# An antibody Fv against the B5 domain of phenylalanine–tRNA ligase

Our starting design was an antibody Fv that sat with its heavy-chain loops mainly against the target's helices and its light-chain loops along a neighboring strand. The target was the B5 domain of the phenylalanine–tRNA ligase beta subunit from Helicobacter pylori.

Starting design: VH: QVQLQESGPGLVKPSETLSLTCTVSGFSVGDYSHHWVRQAPGKGLEWLGVINIARYAFYNTPFTSRLTISVDTSKNQFSLKLSSVTAADTAVYYCARQGYGSLAHWGQGTLVTVSS VL: EIVLTQSPDFQSVTPKEKVTITCRASQSVSLPVHWYQQKPDQSPKLLIKHTSKLESGIPSRFSGSGSGTDFTLTINSLEAEDAATYYCQQASENGITFGQGTKLEIK

Target: LKDRTLTFQLEDITEILGLAVEKEKIQGILKNLGFKVSVKEPNSKPQILEVIAPNFRHDIKTIQDIAEEILRFVGIDNLVS

A model of the two together, with the target as the first chain:
């Protein structure tokens, strides 16, 4: 199985989450979950993230799935499903 | 075209639950994050919470035990319930739609008075 | 929690003057700040998004700038219709915070 690559703007995560999260925190969360994360053209606006999901993560197909992974670690005290 | 409109009772008794609905038009409620903000008479804006497109809600810390925000996509609405109200909860309540961290579209606001 | 402190709380101003409102964050913010105008008995209206970008339909006499802890809203040639209360706003993973507001009145 081949790892899945997802490319998106940082701002798209903010729209999905409803909250603004620092780029560095997004990268840290995803790296700790086993994703490979890089910033394409780091000085460009808008900034583009490339995220590589491990091949065993069949549940990761869209940016929505990435955002949901981030939600697990953002502000637990205020998070309600 | 884009419109949000709050509705609900204007008077709520202390210790009861304040319940408001925001009806949206010109877009699907499920496609955006939505916020509740309130403003006590003569005071500034106070953020209450947001519900995102994945249906998770985040609440301002003082409200985490009393506040529920929910979405009903079949009616194109989202709602607020604030339990155990006191006179301190008297305010104009606004619903708003998010656009990348800012609140670009607001309802007209509805005054809710908490009184015996 | 990030606290936004606006200055001044109140200012009586003459038309055509340049007005500057400041918004100071209690700690550095790397995310954008937004500005709202609220006239009496009306809902807030987004003026400036992402620190410096005018919302559609907002007159060019309004501008915004800043970074870190210090942000400003400038009205370059005040008009009578600009009498209102102005709020700055930031967003973080912990939610949204508004400044306490700055009320401008026409002299």
């Amino acid at each position: 199985l081949k790892d899945r690559t997802l490319t998106f703007q940082l701002e798209d995560i903010t729209e999905i989450l409803g909250l603004a999260v620092e780029k560095e925190k997004i990268q840290g969360i995803l790296k700790n979950l086993g994703f490979k994360v890089s910033v394409k053209e780091p000085n460009s606006k808008p900034q583009i993230l490339e995220v590589i999901a491990p091949n065993f993560r069949h549940d990761i197909k869209t940016i929505q799935d990435i955002a949901e992974e981030i939600l697990r670690f953002v502000g637990i005290d205020n998070l309600v499903s | 075209q884009v419109q949000l409109q709050e509705s609900g009772p204007g008077l709520v008794k202390p210790s009861e639950t304040l319940s408001l609905t925001c009806t949206v038009s010109g877009f699907s409620v499920g496609d955006y994050s939505h916020h509740w903000v309130r403003q006590a008479p003569g005071k500034g804006l106070e953020w209450l919470g947001v519900i995102n497109i994945a249906r998770y809600a985040f609440y301002n810390t003082p409200f985490t035990s009393r506040l529920t925000i929910s979405v009903d996509t079949s009616k194109n609405q989202f709602s607020l319930k604030l339990s155990s109200v006191t006179a301190a909860d008297t305010a104009v309540y606004y619903c708003a739609r998010q656009g990348y961290g800012s609140l670009a579209h607001w309802g007209q606001g509805t005054l809710v008075t908490v009184s015996s | 929690e990030i606290v936004l402190t606006q200055s001044p709380d109140f200012q009586s101003v003459t038309p055509k003057e340049k007005v500057t409102i400041t918004c100071r964050a209690s700690q550095s913010v790397s995310l954008p700040v937004h500005w709202y105008q609220q006239k009496p008995d009306q809902s807030p209206k987004l003026l400036i998004k992402h620190t410096s970008k005018l919302e559609s339909g907002i007159p060019s006499r309004f501008s915004g700038s800043g970074s870190g802890t210090d942000f400003t809203l400038t009205i370059n040639s005040l008009e009578a219709e600009d009498a209102a209360t102005y709020y700055c706003q930031q967003a973080s993973e912990n939610g949204i915070t508004f400044g306490q507001g700055t009320k401008l009145e026409i002299k």

Every structure and outcome here came from computation, with nothing measured by experiment. Numbering is sequential along each chain, not by an antibody scheme.

Heavy-chain Tyr56 and Phe58 lay against a hydrophobic patch around target Leu71 and Leu79, while heavy-chain Ser33, Asn52 and Tyr100 hydrogen-bonded to the stretch from target Glu15 to Leu17. Light-chain Glu93 formed a salt bridge with target Lys25. Each round was compared with the baseline, the best design up to that point.

## Round 1: heavy-chain Tyr56 to Glu and Tyr100 to Phe

Heavy-chain Tyr56, which rested against target Leu71, Leu79 and Ser81, became Glu. Heavy-chain Tyr100, which contacted target Glu11 and Glu15, became Phe. The variant was predicted to bind less strongly than the baseline. It could not be placed reliably, but a carboxylate probably suited those leucines poorly.

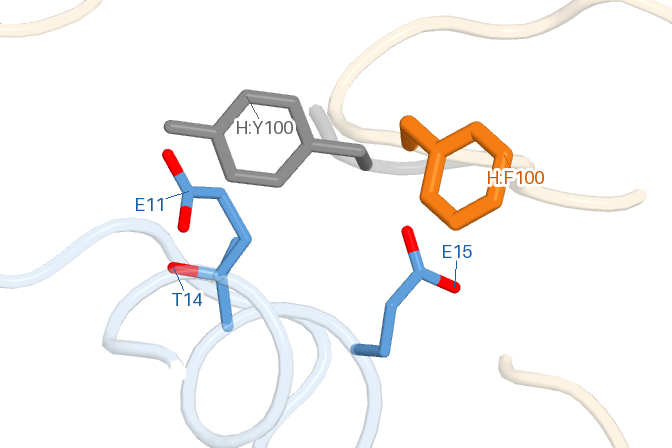
Heavy-chain Tyr100 to Phe, overlaid on the earlier pose, with the old side chain gray, the new one orange, and target Glu11, Thr14 and Glu15 blue. Each close-up shows one of several predicted models, with close polar atoms joined by dashes; a bond that most other predictions lack is treated as absent in the text.

## Round 2: heavy-chain Arg55 to Asn and Phe58 to Ile

Heavy-chain Arg55, which grazed target Val80 and Ser81, became Asn. Heavy-chain Phe58, nestled among target Leu19, Leu71 and Leu79, became Ile. These mutations were expected to weaken binding. No dependable structure emerged, though the smaller, branched Ile may have failed to span the leucines.

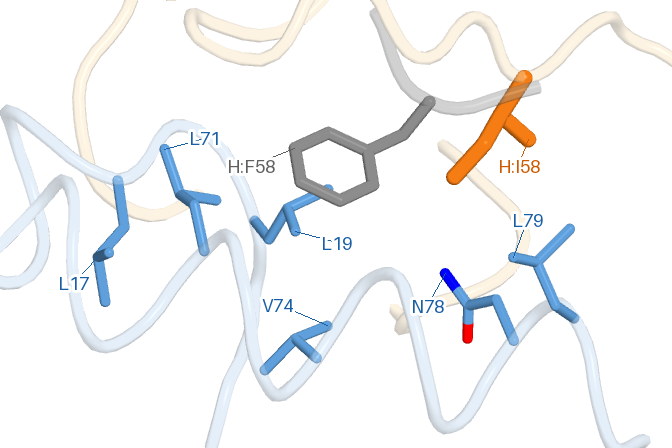
Heavy-chain Phe58 to Ile, with target Leu19, Leu71 and Leu79.

## Round 3: heavy-chain Gly101 to Trp and light-chain Ser92 to Tyr

Trp replaced heavy-chain Gly101, which brushed target Thr14 and Glu15, and Tyr replaced light-chain Ser92, which brushed target Leu19 and Ala20. This binder underperformed the baseline in modelled binding. Its position was uncertain, and either large ring may have lacked room.

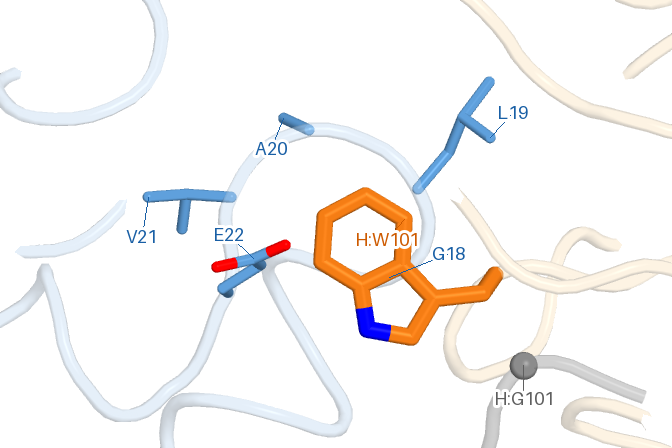
Heavy-chain Gly101 to Trp, with target Gly18 through Glu22.

## Round 4: heavy-chain Asn52 to Leu and Ala57 to Val

Heavy-chain Asn52, hydrogen-bonded to the backbone of target Leu17, became Leu. Heavy-chain Ala57, paired backbone to backbone with target Val80, became Val. Following these mutations, the Fv was predicted to bind less tightly. The new contacts could not be established, but a Leu side chain cannot hydrogen-bond, which offers one explanation.

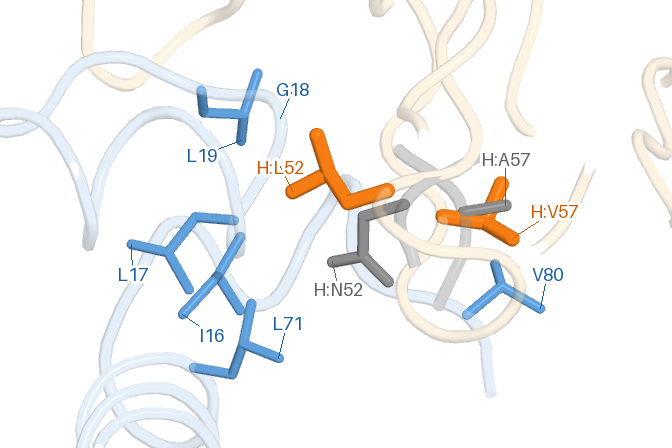
Heavy-chain Asn52 to Leu and Ala57 to Val, overlaid on the earlier pose, with target Leu17 and Val80.

## Round 5: heavy-chain Phe58 to Leu and Gln98 to Lys

Leu replaced heavy-chain Phe58 on the target's leucine patch, and Lys replaced heavy-chain Gln98 against target Gly18. Computed binding was weaker than the baseline's, and the complex had no trustworthy arrangement. Losing the ring would explain both this result and round 2, although the new charge may also have mattered.

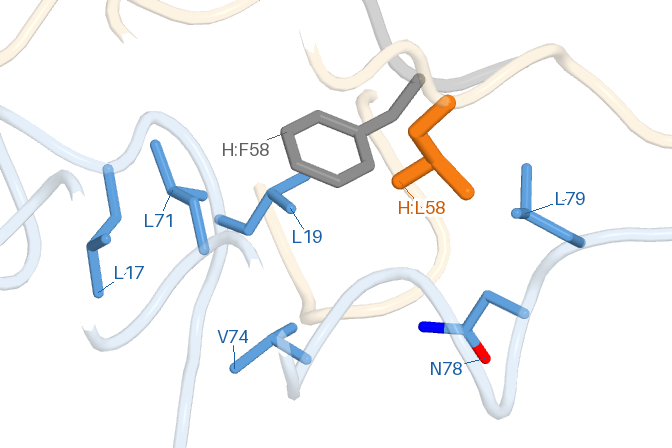
Heavy-chain Phe58 to Leu, with target Leu19, Leu71 and Leu79.

## Round 6: heavy-chain Tyr56 to Val and Tyr100 to Ser

Heavy-chain Tyr56, on target Leu71 and Leu79, became Val, while heavy-chain Tyr100, beside target Glu11 and Glu15, became Ser. The pair was expected to weaken binding. The fit remained unresolved, but both smaller side chains presumably covered less of the target.

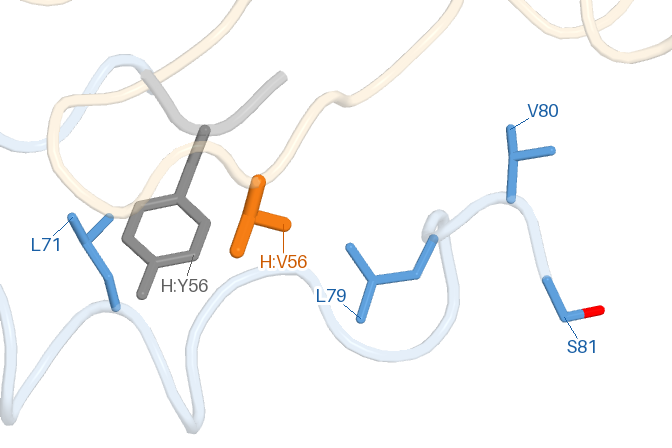
Heavy-chain Tyr56 to Val, with target Leu71, Leu79, Val80 and Ser81.

## Round 7: heavy-chain Tyr59 to Asp and Gly99 to Ser

Asp replaced heavy-chain Tyr59, which leaned on target Val80 and hydrogen-bonded through its backbone to target Asn78. Ser replaced heavy-chain Gly99, which skimmed target Glu15. This binder far outperformed the baseline in predicted binding, and both mutations were carried forward.

Asp59 held no steady contact, and Ser99 still only skimmed target Glu15. Elsewhere, heavy-chain Ile53 gained a backbone hydrogen bond with target Ile16, and heavy-chain Tyr100 settled against target Glu15. Light-chain Val29 met target Glu22, while light-chain Ser30 lost its hydrogen bond there. The gain may reflect a reseated interface, with neither mutation's share known.

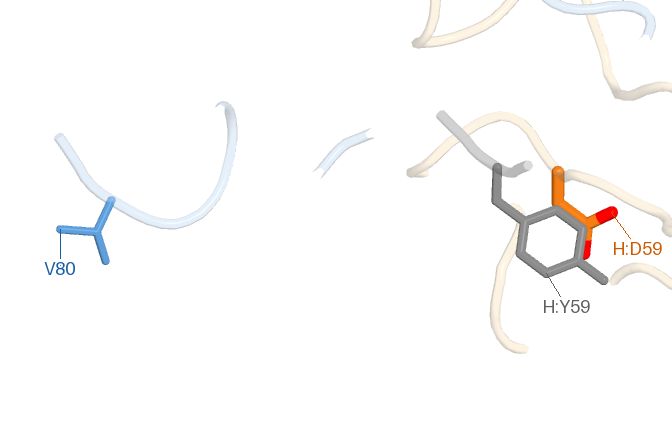
Heavy-chain Tyr59 to Asp, with target Val80.

## Round 8: heavy-chain Ser99 to Glu and light-chain Glu93 to Arg

Heavy-chain Ser99, near target Glu15, became Glu, and light-chain Glu93 became Arg. Glu93 had salt-bridged target Lys25, touched target Val74 and hydrogen-bonded to the target backbone at Ala20 and Gly75. After these mutations, the Fv was predicted to bind far less tightly. No reliable placement was found. Repulsion was plausible at both sites, with Arg facing target Lys25 and Glu approaching target Glu15.

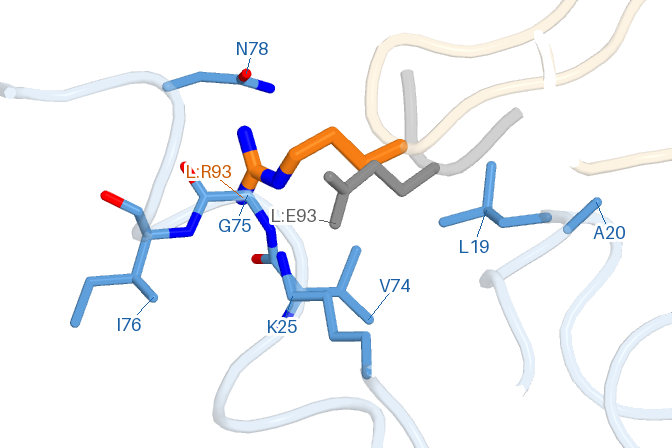
Light-chain Glu93 to Arg, overlaid on the earlier pose, with target Ala20, Lys25, Val74 and Gly75.

## Round 9: heavy-chain Ser99 to His and light-chain Val29 to His

His replaced both heavy-chain Ser99, at the edge of target Glu15, and light-chain Val29, against target Glu22. The variant was computed to bind about as strongly as the baseline and was not kept. Each His preserved its predecessor's contact, suggesting tolerant positions. Added contacts from heavy-chain Phe58 to target Gly75 and light-chain Ser30 to target Glu22 brought no evident benefit.

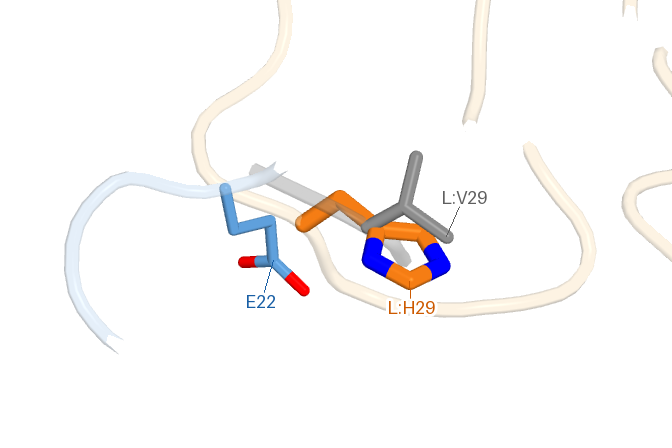
Light-chain Val29 to His, with target Glu22.

## Round 10: heavy-chain Ser33 to Ala and light-chain Val29 to Ser

Heavy-chain Ser33, hydrogen-bonded to the backbone of target Glu15, became Ala. Light-chain Val29, against target Glu22, became Ser. The mutations were expected to improve binding, and both entered the baseline.

Ala33 only brushed target Glu15 and Gly18, and Ser29 only brushed target Glu22. However, light-chain Ser30 now hydrogen-bonded to that glutamate through both backbone and side chain, which may have outweighed the losses.

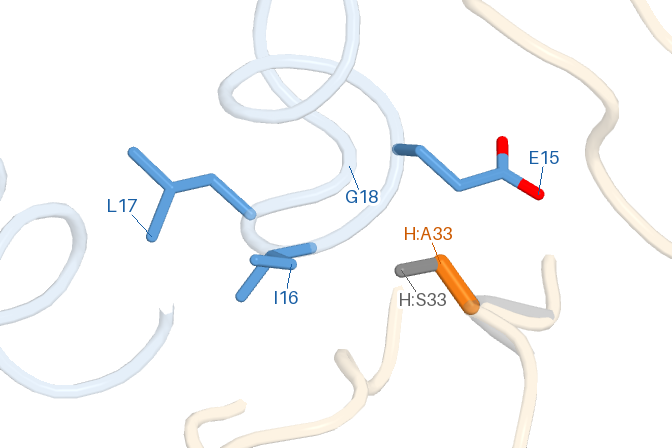
Heavy-chain Ser33 to Ala, with target Glu15 through Gly18.

## Round 11: heavy-chain Ala54 to Leu and Gln98 to Asn

Leu replaced heavy-chain Ala54, which touched target Glu68. Asn replaced heavy-chain Gln98, which lay against target Gly18 and by now hydrogen-bonded to the backbone of target Thr14. This binder outperformed the baseline in modelled binding and took its place.

Leu54 reached across target Ile16, Gln64, Ala67 and Glu68. Asn98 kept the bond to target Thr14 and added one to target Glu15, while heavy-chain Tyr56 gained one to target Glu68. Fuller packing and better polar pairing could both have contributed.

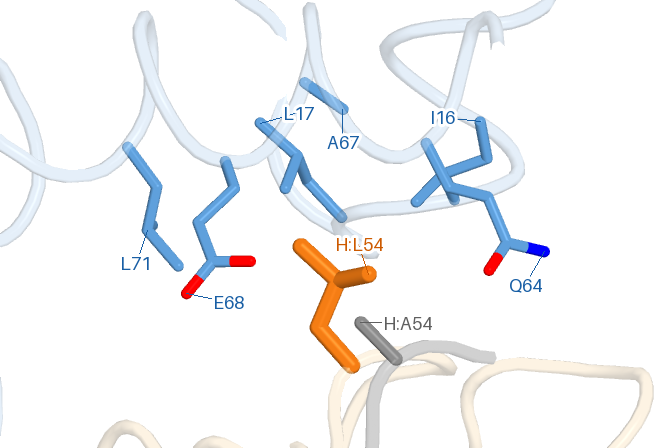
Heavy-chain Ala54 to Leu, with target Ile16, Gln64, Ala67 and Glu68.

## Round 12: heavy-chain Tyr100 to Trp and Gly101 to Ser

Heavy-chain Tyr100, lying on target Glu11 and Glu15, became Trp, and heavy-chain Gly101, just reaching target Thr14, became Ser. Following these mutations, the Fv was expected to bind less tightly. Both new residues kept the old contacts, but heavy-chain Asn98 lost its bond to target Thr14. The loop may have shifted unfavorably, though the contacts alone did not settle the cause.

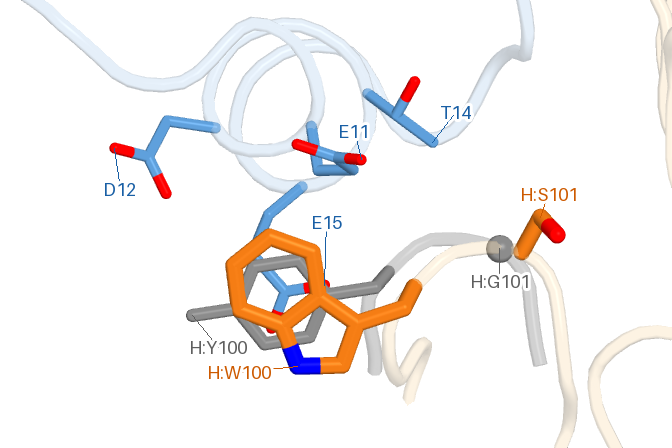
Heavy-chain Tyr100 to Trp and Gly101 to Ser, with target Glu11, Thr14 and Glu15.

## Round 13: heavy-chain Val50 to Leu and Ser99 to Ile

Heavy-chain Val50, in faint contact with target Gly18 and Leu19, became Leu. Heavy-chain Ser99, near target Glu15, became Ile. The variant was predicted to bind about as strongly as the baseline, which stayed. Leu50 pressed more fully against target Gly18 and Leu19, and Ile99 remained peripheral. Heavy-chain Asn98 lost its bonds to target Thr14 and Glu15, perhaps cancelling the added packing.

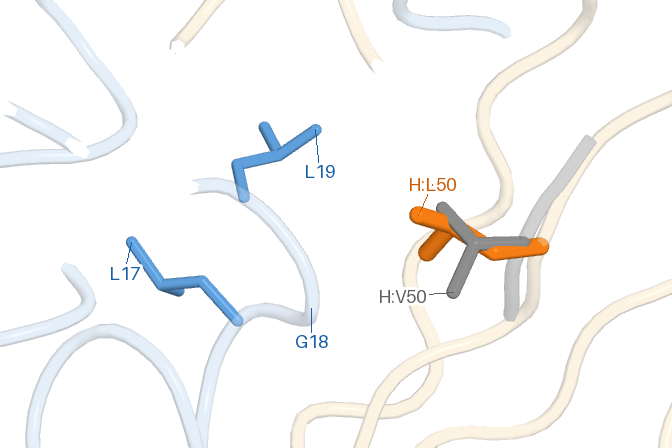
Heavy-chain Val50 to Leu, with target Leu17, Gly18 and Leu19.

## Round 14: heavy-chain Ala57 to Leu and Tyr100 to Lys

Leu replaced heavy-chain Ala57, now only grazing target Asn78 through Val80, and Lys replaced heavy-chain Tyr100 on target Glu11 and Glu15. The pair was expected to leave binding about as it was, and was not retained. Leu57 made no lasting contact, while Lys100 kept the tyrosine's contacts, plausibly because a long, positive side chain suits glutamates. Heavy-chain Tyr32 and Asn98 added contacts with target Glu15.

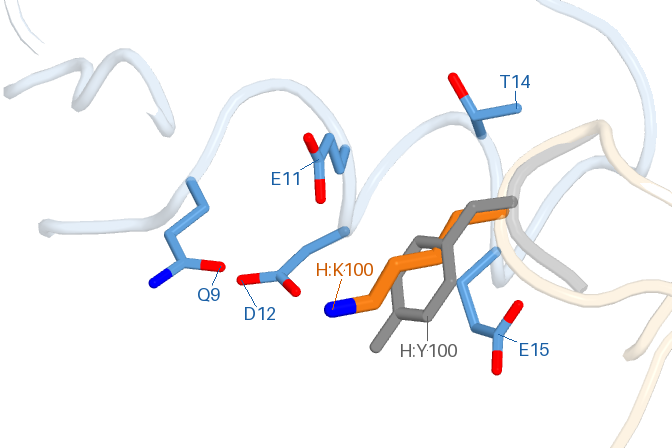
Heavy-chain Tyr100 to Lys, with target Glu11, Asp12 and Glu15.

## Round 15: heavy-chain Asp31 to Lys and Tyr56 to Phe

Heavy-chain Asp31, which had no stable target contact, became Lys. Heavy-chain Tyr56, resting on target Leu71 and hydrogen-bonded to target Glu68, became Phe. This binder roughly matched the baseline in predicted binding and was not adopted. Lys31 stayed uninvolved, and Phe56 kept the packing without the hydrogen bond, suggesting that the ring mattered more than its hydroxyl.

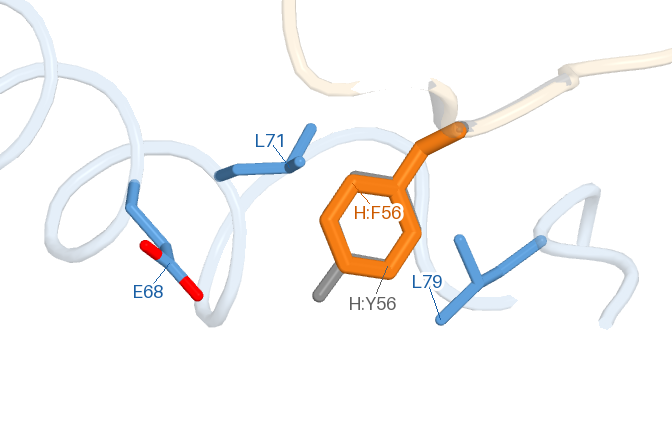
Heavy-chain Tyr56 to Phe, with target Glu68, Leu71 and Leu79.

## The resulting design and what the target wants

The best design came from round 11 and was predicted to bind far better than the start, with a confidently modelled interface. It carried heavy-chain Ser33 to Ala, Ala54 to Leu, Tyr59 to Asp, Gln98 to Asn and Gly99 to Ser, plus light-chain Val29 to Ser. In this complex, heavy-chain Asp59 did rest against target Val80.

Final design: VH: QVQLQESGPGLVKPSETLSLTCTVSGFSVGDYAHHWVRQAPGKGLEWLGVINILRYAFDNTPFTSRLTISVDTSKNQFSLKLSSVTAADTAVYYCARNSYGSLAHWGQGTLVTVSS VL: EIVLTQSPDFQSVTPKEKVTITCRASQSSSLPVHWYQQKPDQSPKLLIKHTSKLESGIPSRFSGSGSGTDFTLTINSLEAEDAATYYCQQASENGITFGQGTKLEIK

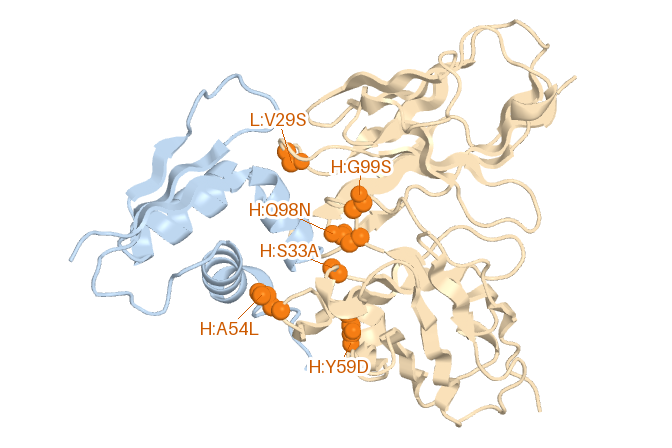
The whole final complex, with the target pale blue, the binder pale orange and side chains that differ from the start as orange spheres.

Because mutations came in pairs, preferences at single positions remain inferences. On the heavy chain, the predictions favored aromatic rings at 56 and 58 over the target's leucine patch, Leu54 between the target's helices, and Ile53 against target Ile16. They also favored Asn at heavy-chain 52 and 98 for hydrogen bonds to the target backbone, and accepted Tyr or Lys at 100 beside the target's glutamates.

On the light chain, they favored Glu93 facing target Lys25, with Ser30 and Leu31 engaging target Glu22. The largest predicted gain came with heavy-chain Asp59 and Ser99, so positions with little direct contact deserve attention too.

The predictions argued against removing the rings at heavy-chain 56 or 58, making heavy-chain 52 hydrophobic, adding bulk at heavy-chain 101 and light-chain 92 together, and placing like charges opposite target Glu15 and Lys25.